The starting design was a 73-residue minibinder directed at a FabA-like domain-containing protein from Methylomagnum ishizawai.

Target sequence: MEFTIPQQHPALAGHFPGRPIVPGVVVLDEVLALLARIEPARRVSGIVSAKFTGILAPGEACRVEFEPRADGGVRFICVAAGRPIASGLLALLPP

Starting design: GLPYDYEIRLNFGFTSPREAERDLKKLIPALIEVLREARGDAFESEEEAEEFFRKTFRAYIKLFKKIVKAAFN

Modelled complex:
């Protein structure tokens, strides 16, 4: 699954002239939205961890992979143009 | 902007609104410290850096509140 942040996104406004960067919190919000589309009957109950390792530019496609865990949580991995962007672990309520 | 190699470790998994509220309160001081430590040299002034981090902090709090609301509604 993929998402793209448009250049006019409110979180980008006024920062950084000539070098706009998608904030990590925006990436997380998109990851949660994508998970809700795949798992509409499941509810996220927390972000156990999140690590941000790369820059995502507005307009750049970000691919998200989800890996279910035995404890009921979900790991996510974000990659853009072969570059790792972010990864982490989400906690979900039991079904 | 933010340094590109930073991590937020929350260790939260709530099952009730009361647990969620306690988890959120534990997040506030941790988020403040992480966001301030994650500062880069991309800003023209300390005022610009503080405003950006304040905005980012509010966005994280809003995100966690959104997660809690969705979990119990």
């Amino acid at each position: 699954m993929e998402f793209t942040i448009p250049q006019q996104h409110p979180a980008l406004a006024g920062h950084f002239p000539g070098r706009p960067i998608v904030p990590g919190v925006v990436v997380l919000d998109e990851v949660l939205a994508l998970l809700a589309r795949i798992e509409p009957a499941r509810r996220v109950s927390g972000i156990v961890s999140a690590k941000f390792t790369g820059i995502l530019a507005p307009g750049e496609a970000c691919r998200v992979e989800f890996e279910p865990r035995a404890d009921g949580g979900v790991r996510f991995i974000c990659v853009a143009a072969g570059r790792p962007i972010a990864s982490g672990l989400l906690a979900l309520l039991p079904p | 902007g933010l340094p590109y190699d930073y991590e937020i470790r929350l260790n939260f998994g709530f099952t009730s609104p009361r647990e969620a509220e306690r988890d959120l309160k534990k997040l506030i001081p941790a988020l403040i410290e992480v966001l301030r430590e994650a500062r880069g040299d991309a800003f023209e002034s300390e005022e610009e850096a503080e405003e950006f981090f304040r905005k980012t902090f509010r966005a994280y709090i809003k995100l966690f509140k959104k997660i809690v609301k969705a979990a119990f509604n």

The binder's first strand and the following loop lay along a target strand, with backbone hydrogen bonds from Tyr6 to target Phe52, Ile8 to target Ala50, and Leu10 and Asn11 to target Val48. On its second helix, Ala59, Tyr60, Leu63 and Ile67 covered a largely hydrophobic target patch around Val25, Leu28, Leu32 and Ile47, while Lys66 formed a salt bridge with target Asp29.

All structures and binding effects described here, however plausible, were computed and not measured. Each candidate was made from the parent, the best design up to that point, and its mutations were kept only if it surpassed that parent.

## Candidate 1: Asp5Glu and Ala42Leu

The predicted verdict on Asp5Glu with Ala42Leu was detrimental. Both were binder loop positions: Asp5 had grazed target Phe52 and Thr53, and Ala42 had made no lasting contact. The candidate could not be placed reliably, and these sparse contacts did not explain the loss.

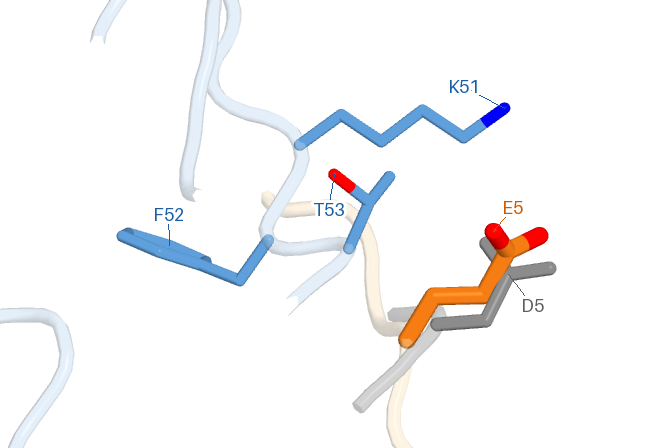
Asp5Glu near target Lys51, Phe52 and Thr53, with the old side chain gray, the new one orange and target residues blue. Each close-up shows one of several predicted models, with close polar atoms joined by dashes; some don't hold up in repeat predictions, and the text doesn't count them.

## Candidate 2: Leu10Tyr and Gly13Ala

Leu10Tyr with Gly13Ala left the predicted hold on the target looser. In the binder's loop, Leu10 had packed against target Ile47, while Gly13 had brushed target Ser45 and Ala91. No dependable pose emerged. Either a bulkier ring or the loss of glycine's flexibility might have disturbed the loop.

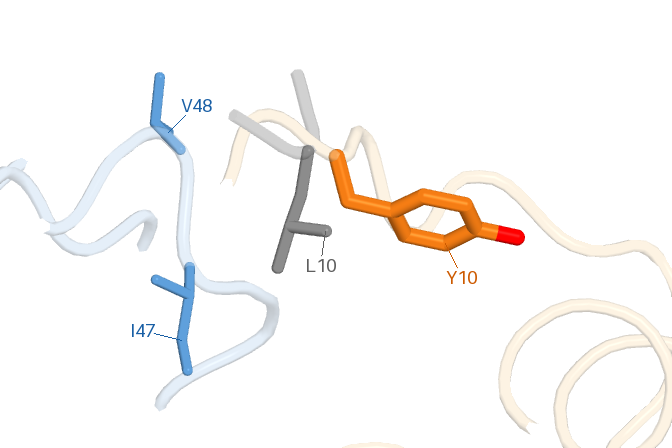
Leu10Tyr beside target Ile47 and Val48.

## Candidate 3: Ala71Gln

Ala71Gln gave a far worse binder in the prediction. Ala71, late in the second helix, had hydrogen-bonded through its backbone to target Arg43. Glutamine could in principle do the same, so the absence of a credible pose suggested too little room for its side chain.

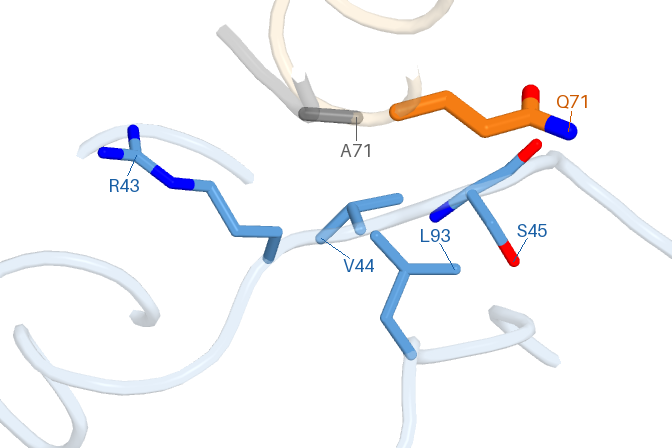
Ala71Gln among target Arg43, Val44, Ser45 and Leu93.

## Candidate 4: Lys66Glu

Applied to the parent, Lys66Glu yielded much looser predicted binding. The helix lysine had paired with target Asp29, and the candidate had no well-defined pose. Reversing the charge probably turned an attraction into a repulsion between carboxylates.

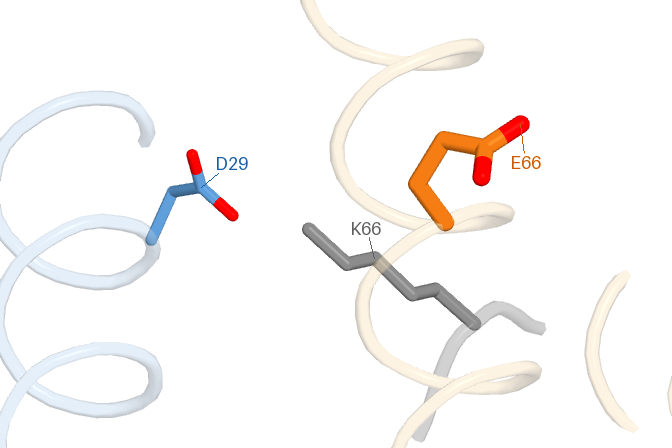
Lys66Glu opposite target Asp29.

## Candidate 5: Tyr60Ala

The Tyr60Ala variant was computed to be strongly detrimental. Tyr60 had extended from the second helix onto target Val25 and Leu28, a distance that alanine's methyl group could hardly span. The placement became uncertain, consistent with a need for substantial hydrophobic packing here.

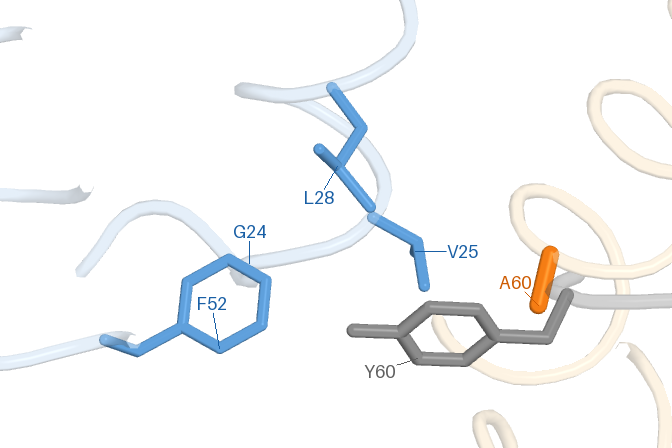
Tyr60Ala near target Gly24, Val25, Leu28 and Phe52.

## Candidate 6: Ala71Val

Ala71Val greatly loosened the modelled hold. No trustworthy pose showed whether the backbone bond to target Arg43 survived. Valine is branched close to the backbone and suits helices less well than alanine. With glutamine also disfavored, size seemed a likelier common cause than polarity.

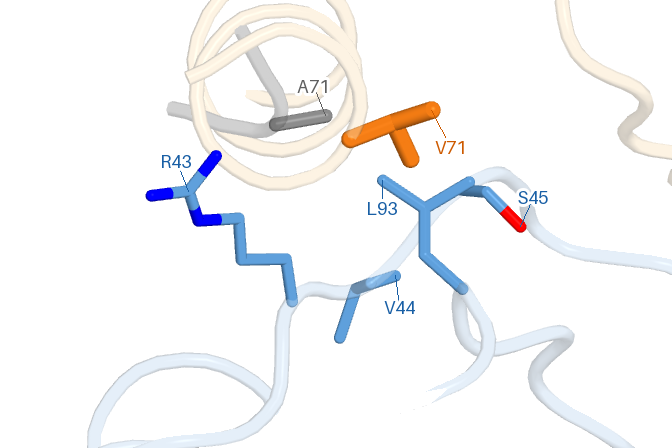
Ala71Val laid onto the parent's pose, near target Arg43, Val44, Ser45 and Leu93.

## Candidate 7: Phe12Ile

Phe12Ile made a worse predicted binder. This loop phenylalanine had only skimmed target Gly46, Val48 and Ala91, and the candidate's position was unresolved. Isoleucine kept the site hydrophobic, so its branched shape may have been at fault, although the contacts could not establish this.

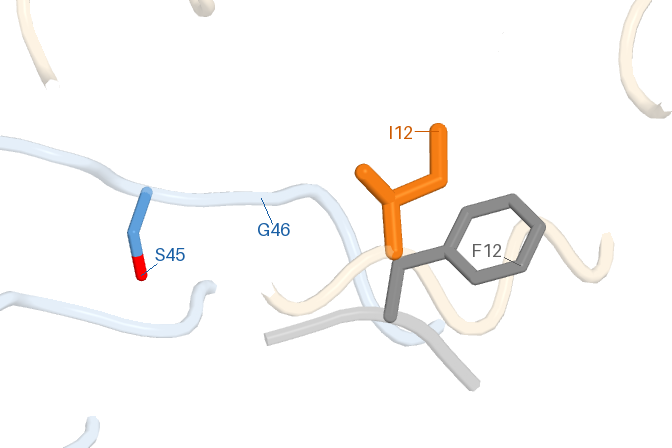
Phe12Ile beside target Ser45 and Gly46.

## Candidate 8: Tyr60Lys and Ile67Lys

Together, Tyr60Lys and Ile67Lys yielded far looser computed binding. Tyr60 had covered target Val25 and Leu28, and Ile67 had nestled against target Leu32, Val44, Ser45 and Ile47. No reliable complex resulted. Burying charge against such surfaces is costly, a likely explanation for either mutation.

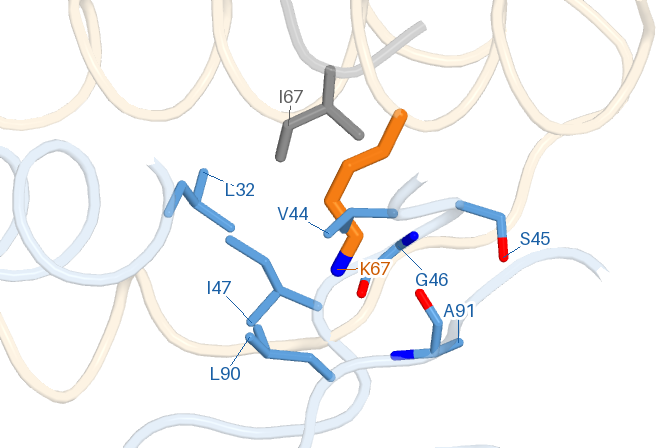
Ile67Lys laid onto the parent's pose, with target residues including Leu32, Val44, Ser45 and Ile47.

## Candidate 9: Phe12Arg and Lys66Tyr

The predicted effect of Phe12Arg with Lys66Tyr was severely detrimental, and the pose was uncertain. Arginine introduced a charge where Phe12 had lightly met nonpolar target residues, and tyrosine could not replace the salt bridge to target Asp29. The latter fitted the Lys66Glu result, but the two contributions could not be separated.

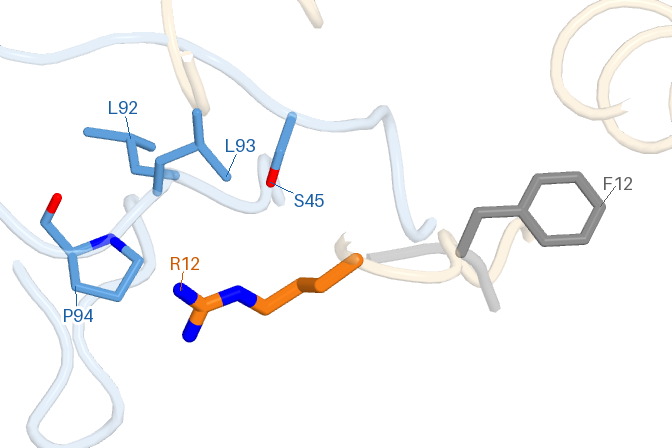
Phe12Arg laid onto the parent's pose, near target Ser45, Leu92, Leu93 and Pro94.

## Candidate 10: Phe12Met and Glu48Gln

Phe12Met with Glu48Gln left the predicted hold tighter. Met12 packed against target Gly46, which phenylalanine had only grazed. Gln48, on the second helix, brushed target Phe16 and Pro17, whereas glutamate had made no steady contact. Flexible, unbranched methionine may have fitted the shallow surface over glycine, and a neutral amide may have suited the nonpolar target loop. Neither could be credited alone, and both passed into the new parent.

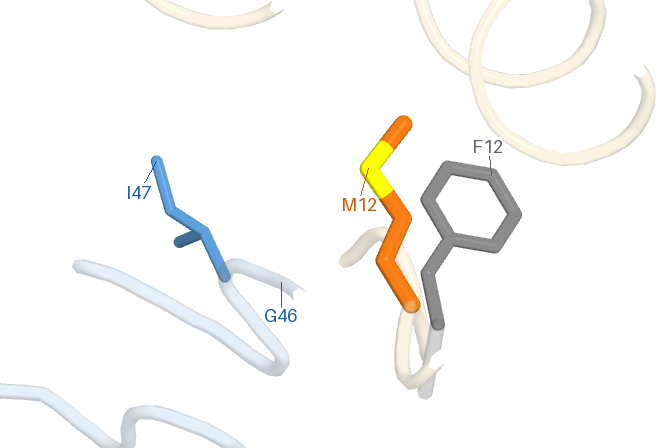
Phe12Met beside target Gly46 and Ile47.

## Candidate 11: Glu7Asp and Tyr60Arg

Glu7Asp with Tyr60Arg produced a much worse binder in the model, with no settled pose. Glu7, on the binder's strand, had lain against target Lys51, and aspartate shortened its reach. Arginine brought charge toward target Val25 and Leu28, plausibly sacrificing the packing that Tyr60 supplied.

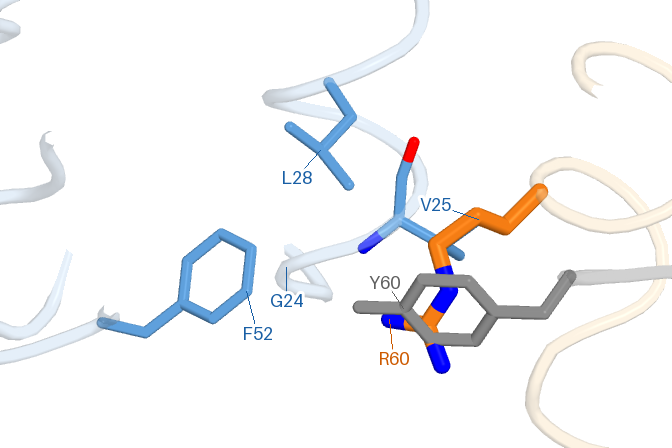
Tyr60Arg laid onto the parent's pose, near target Gly24, Val25, Leu28 and Phe52.

## Candidate 12: Glu7Tyr and Leu10Gln

Introduced together, Glu7Tyr and Leu10Gln yielded far looser predicted binding. Tyrosine removed the negative charge beside target Lys51, and glutamine made a polar site of Leu10, whose backbone had bonded to target Val48. Either might have unsettled the strand pairing, but no reliable pose was available to show it.

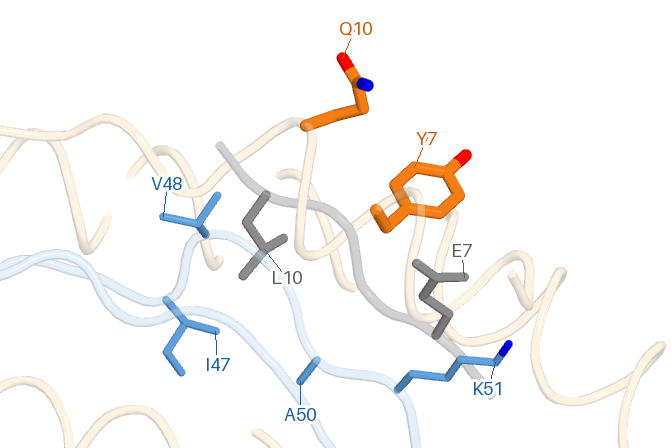
Glu7Tyr and Leu10Gln laid onto the parent's pose, along target Ile47, Val48, Ala50 and Lys51.

## Candidate 13: Arg9Thr and Ala71Arg

The computed verdict on Arg9Thr with Ala71Arg was strongly detrimental. In this parent, strand residue Arg9 had lightly touched target Val48 and Ser49, and Ala71 had skimmed target Arg43, Val44 and Leu93. The placement was unclear. Crowding at binder position 71 was again plausible, perhaps with repulsion from target Arg43, though Arg9Thr could have contributed.

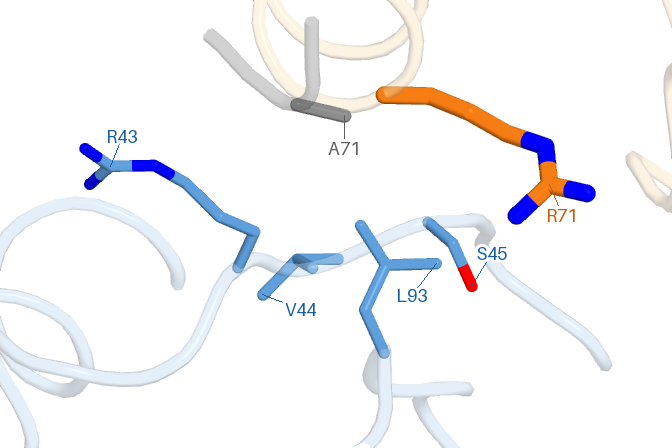
Ala71Arg among target Arg43, Val44, Ser45 and Leu93.

## Candidate 14: Gly13Pro and Ala70Ser

Gly13Pro with Ala70Ser loosened the predicted hold. Pro13 brushed target Ser45 and Ala91 just as glycine had. Ser70 kept a light touch on target Arg43 and added one on Val44, while binder Ala71 gained packing against target Ser45. These contacts did not explain the decline; a stiffer loop or a less stable helix might have been responsible.

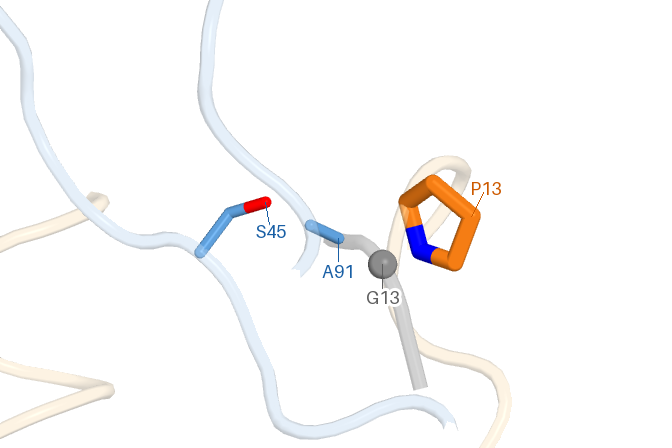
Gly13Pro near target Ser45 and Ala91.

## Candidate 15: Met12Phe and Phe14Glu

Met12Phe with Phe14Glu gave a far worse predicted binder, without a credible pose. The first mutation removed the methionine resting on target Gly46. The second charged a loop position that had packed against target Ser45 and bonded to its backbone. Phe12 had been compatible with the starting pose, which cast suspicion on Glu14 without isolating it.

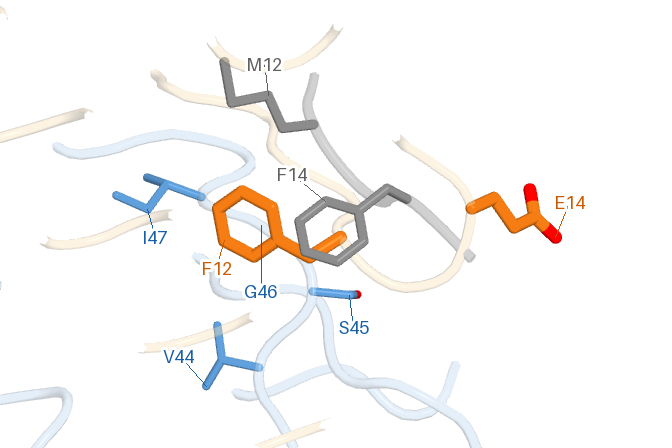
Met12Phe and Phe14Glu laid onto the parent's pose, along target Val44, Ser45, Gly46 and Ile47.

## Candidate 16: Asn11Phe and Gln48Trp

Applied to the parent, Asn11Phe and Gln48Trp yielded looser modelled binding. Trp48 packed against target Pro17, which glutamine had merely brushed, but Phe11 lost the backbone hydrogen bond to target Val48. Asparagine readily adopts unusual loop conformations, so replacing it may have cost more than the tryptophan contact returned.

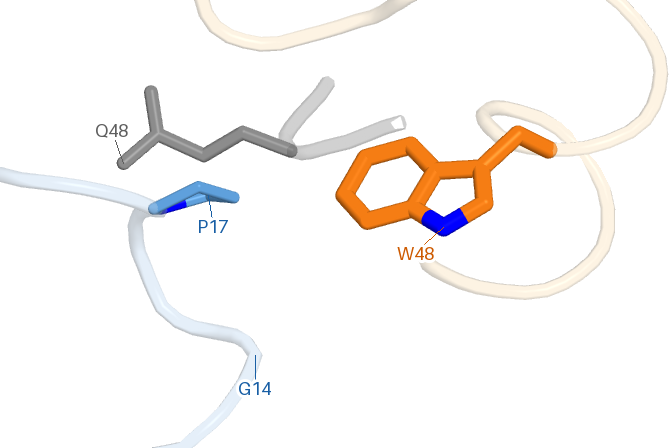
Gln48Trp near target Gly14 and Pro17, with the parent laid onto the new pose.

## Candidate 17: Asn73Gln

The Asn73Gln variant was predicted to be highly beneficial. The binder's terminal asparagine had made no steady contact, and the longer glutamine only grazed target Arg43. Elsewhere, binder Leu10 regained packing against target Ile47 and Met12 formed a backbone hydrogen bond with that residue, while binder Phe52 lost its packing on target His15. The gain may have reflected better seating along the target strand, though how one extra methylene caused this was unclear. The candidate became the parent.

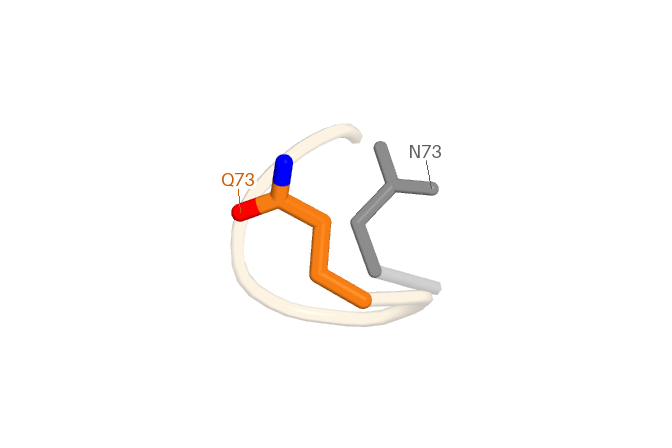
Asn73Gln, with no target residue close enough to be drawn.

## Candidate 18: Leu2Lys and Ala59Phe

Leu2Lys with Ala59Phe left the predicted hold much looser, and the pose undefined. Near the binder's amino terminus, Leu2 had grazed target Arg19, which might repel a lysine. Helix residue Ala59 had fitted against target Val25, where a phenyl ring might not have found room.

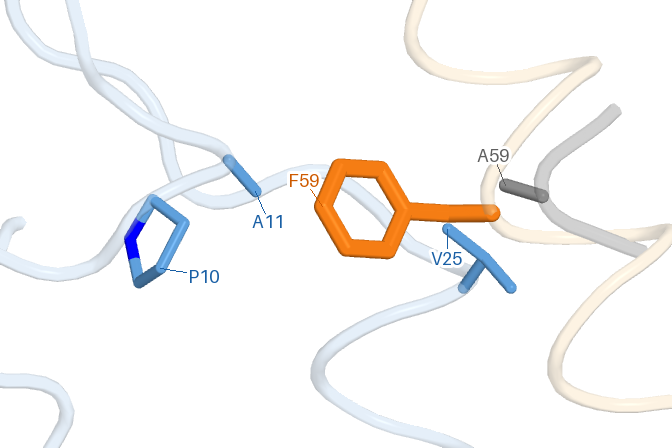
Ala59Phe near target Pro10, Ala11 and Val25.

## The resulting design

The best design was candidate 17, carrying Phe12Met, Glu48Gln and Asn73Gln. It had a confidently modelled interface and was predicted to bind far better than the starting design.

Final sequence: GLPYDYEIRLNMGFTSPREAERDLKKLIPALIEVLREARGDAFESEEQAEEFFRKTFRAYIKLFKKIVKAAFQ

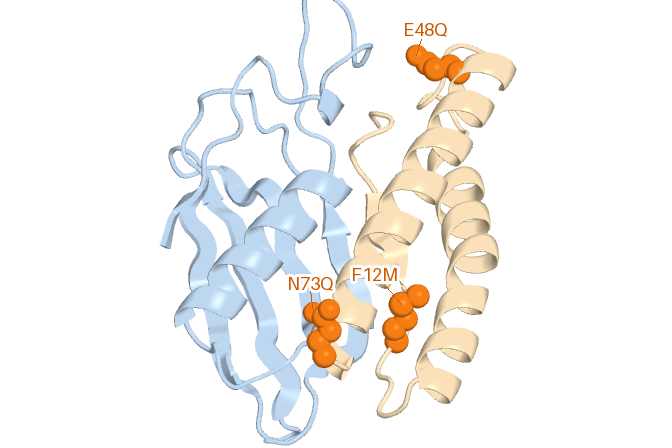
The final complex, with the target pale blue, the binder pale orange and side chains that differ from the start as orange spheres.

The predictions favored a binder that followed the target strand from Ser45 to Phe52, making backbone hydrogen bonds through Tyr6, Ile8, Leu10, Asn11, Met12 and Phe14. The preferred designs kept glutamate at binder position 7 beside target Lys51, hydrophobic side chains at 10, 12 and 14, and asparagine and glycine at 11 and 13. Methionine at 12 was favored together with glutamine at 48, and glutamine at 73 was favored as a single change. At the margins, binder Tyr4 packed against target Phe16 and Ile21, and Thr15 against target Leu93.

On the binder's helix, the predictions favored a large aromatic residue at 60 and aliphatic residues at 63 and 67 over target Val25, Leu28, Leu32 and Ile47, with a positive charge at 66 facing target Asp29. They argued against shrinking Tyr60, reversing the charge of Lys66 or enlarging Ala71. Less directly, because the evidence came from paired mutations, they discouraged bulk at binder position 59 and charge at 14, 60 or 67.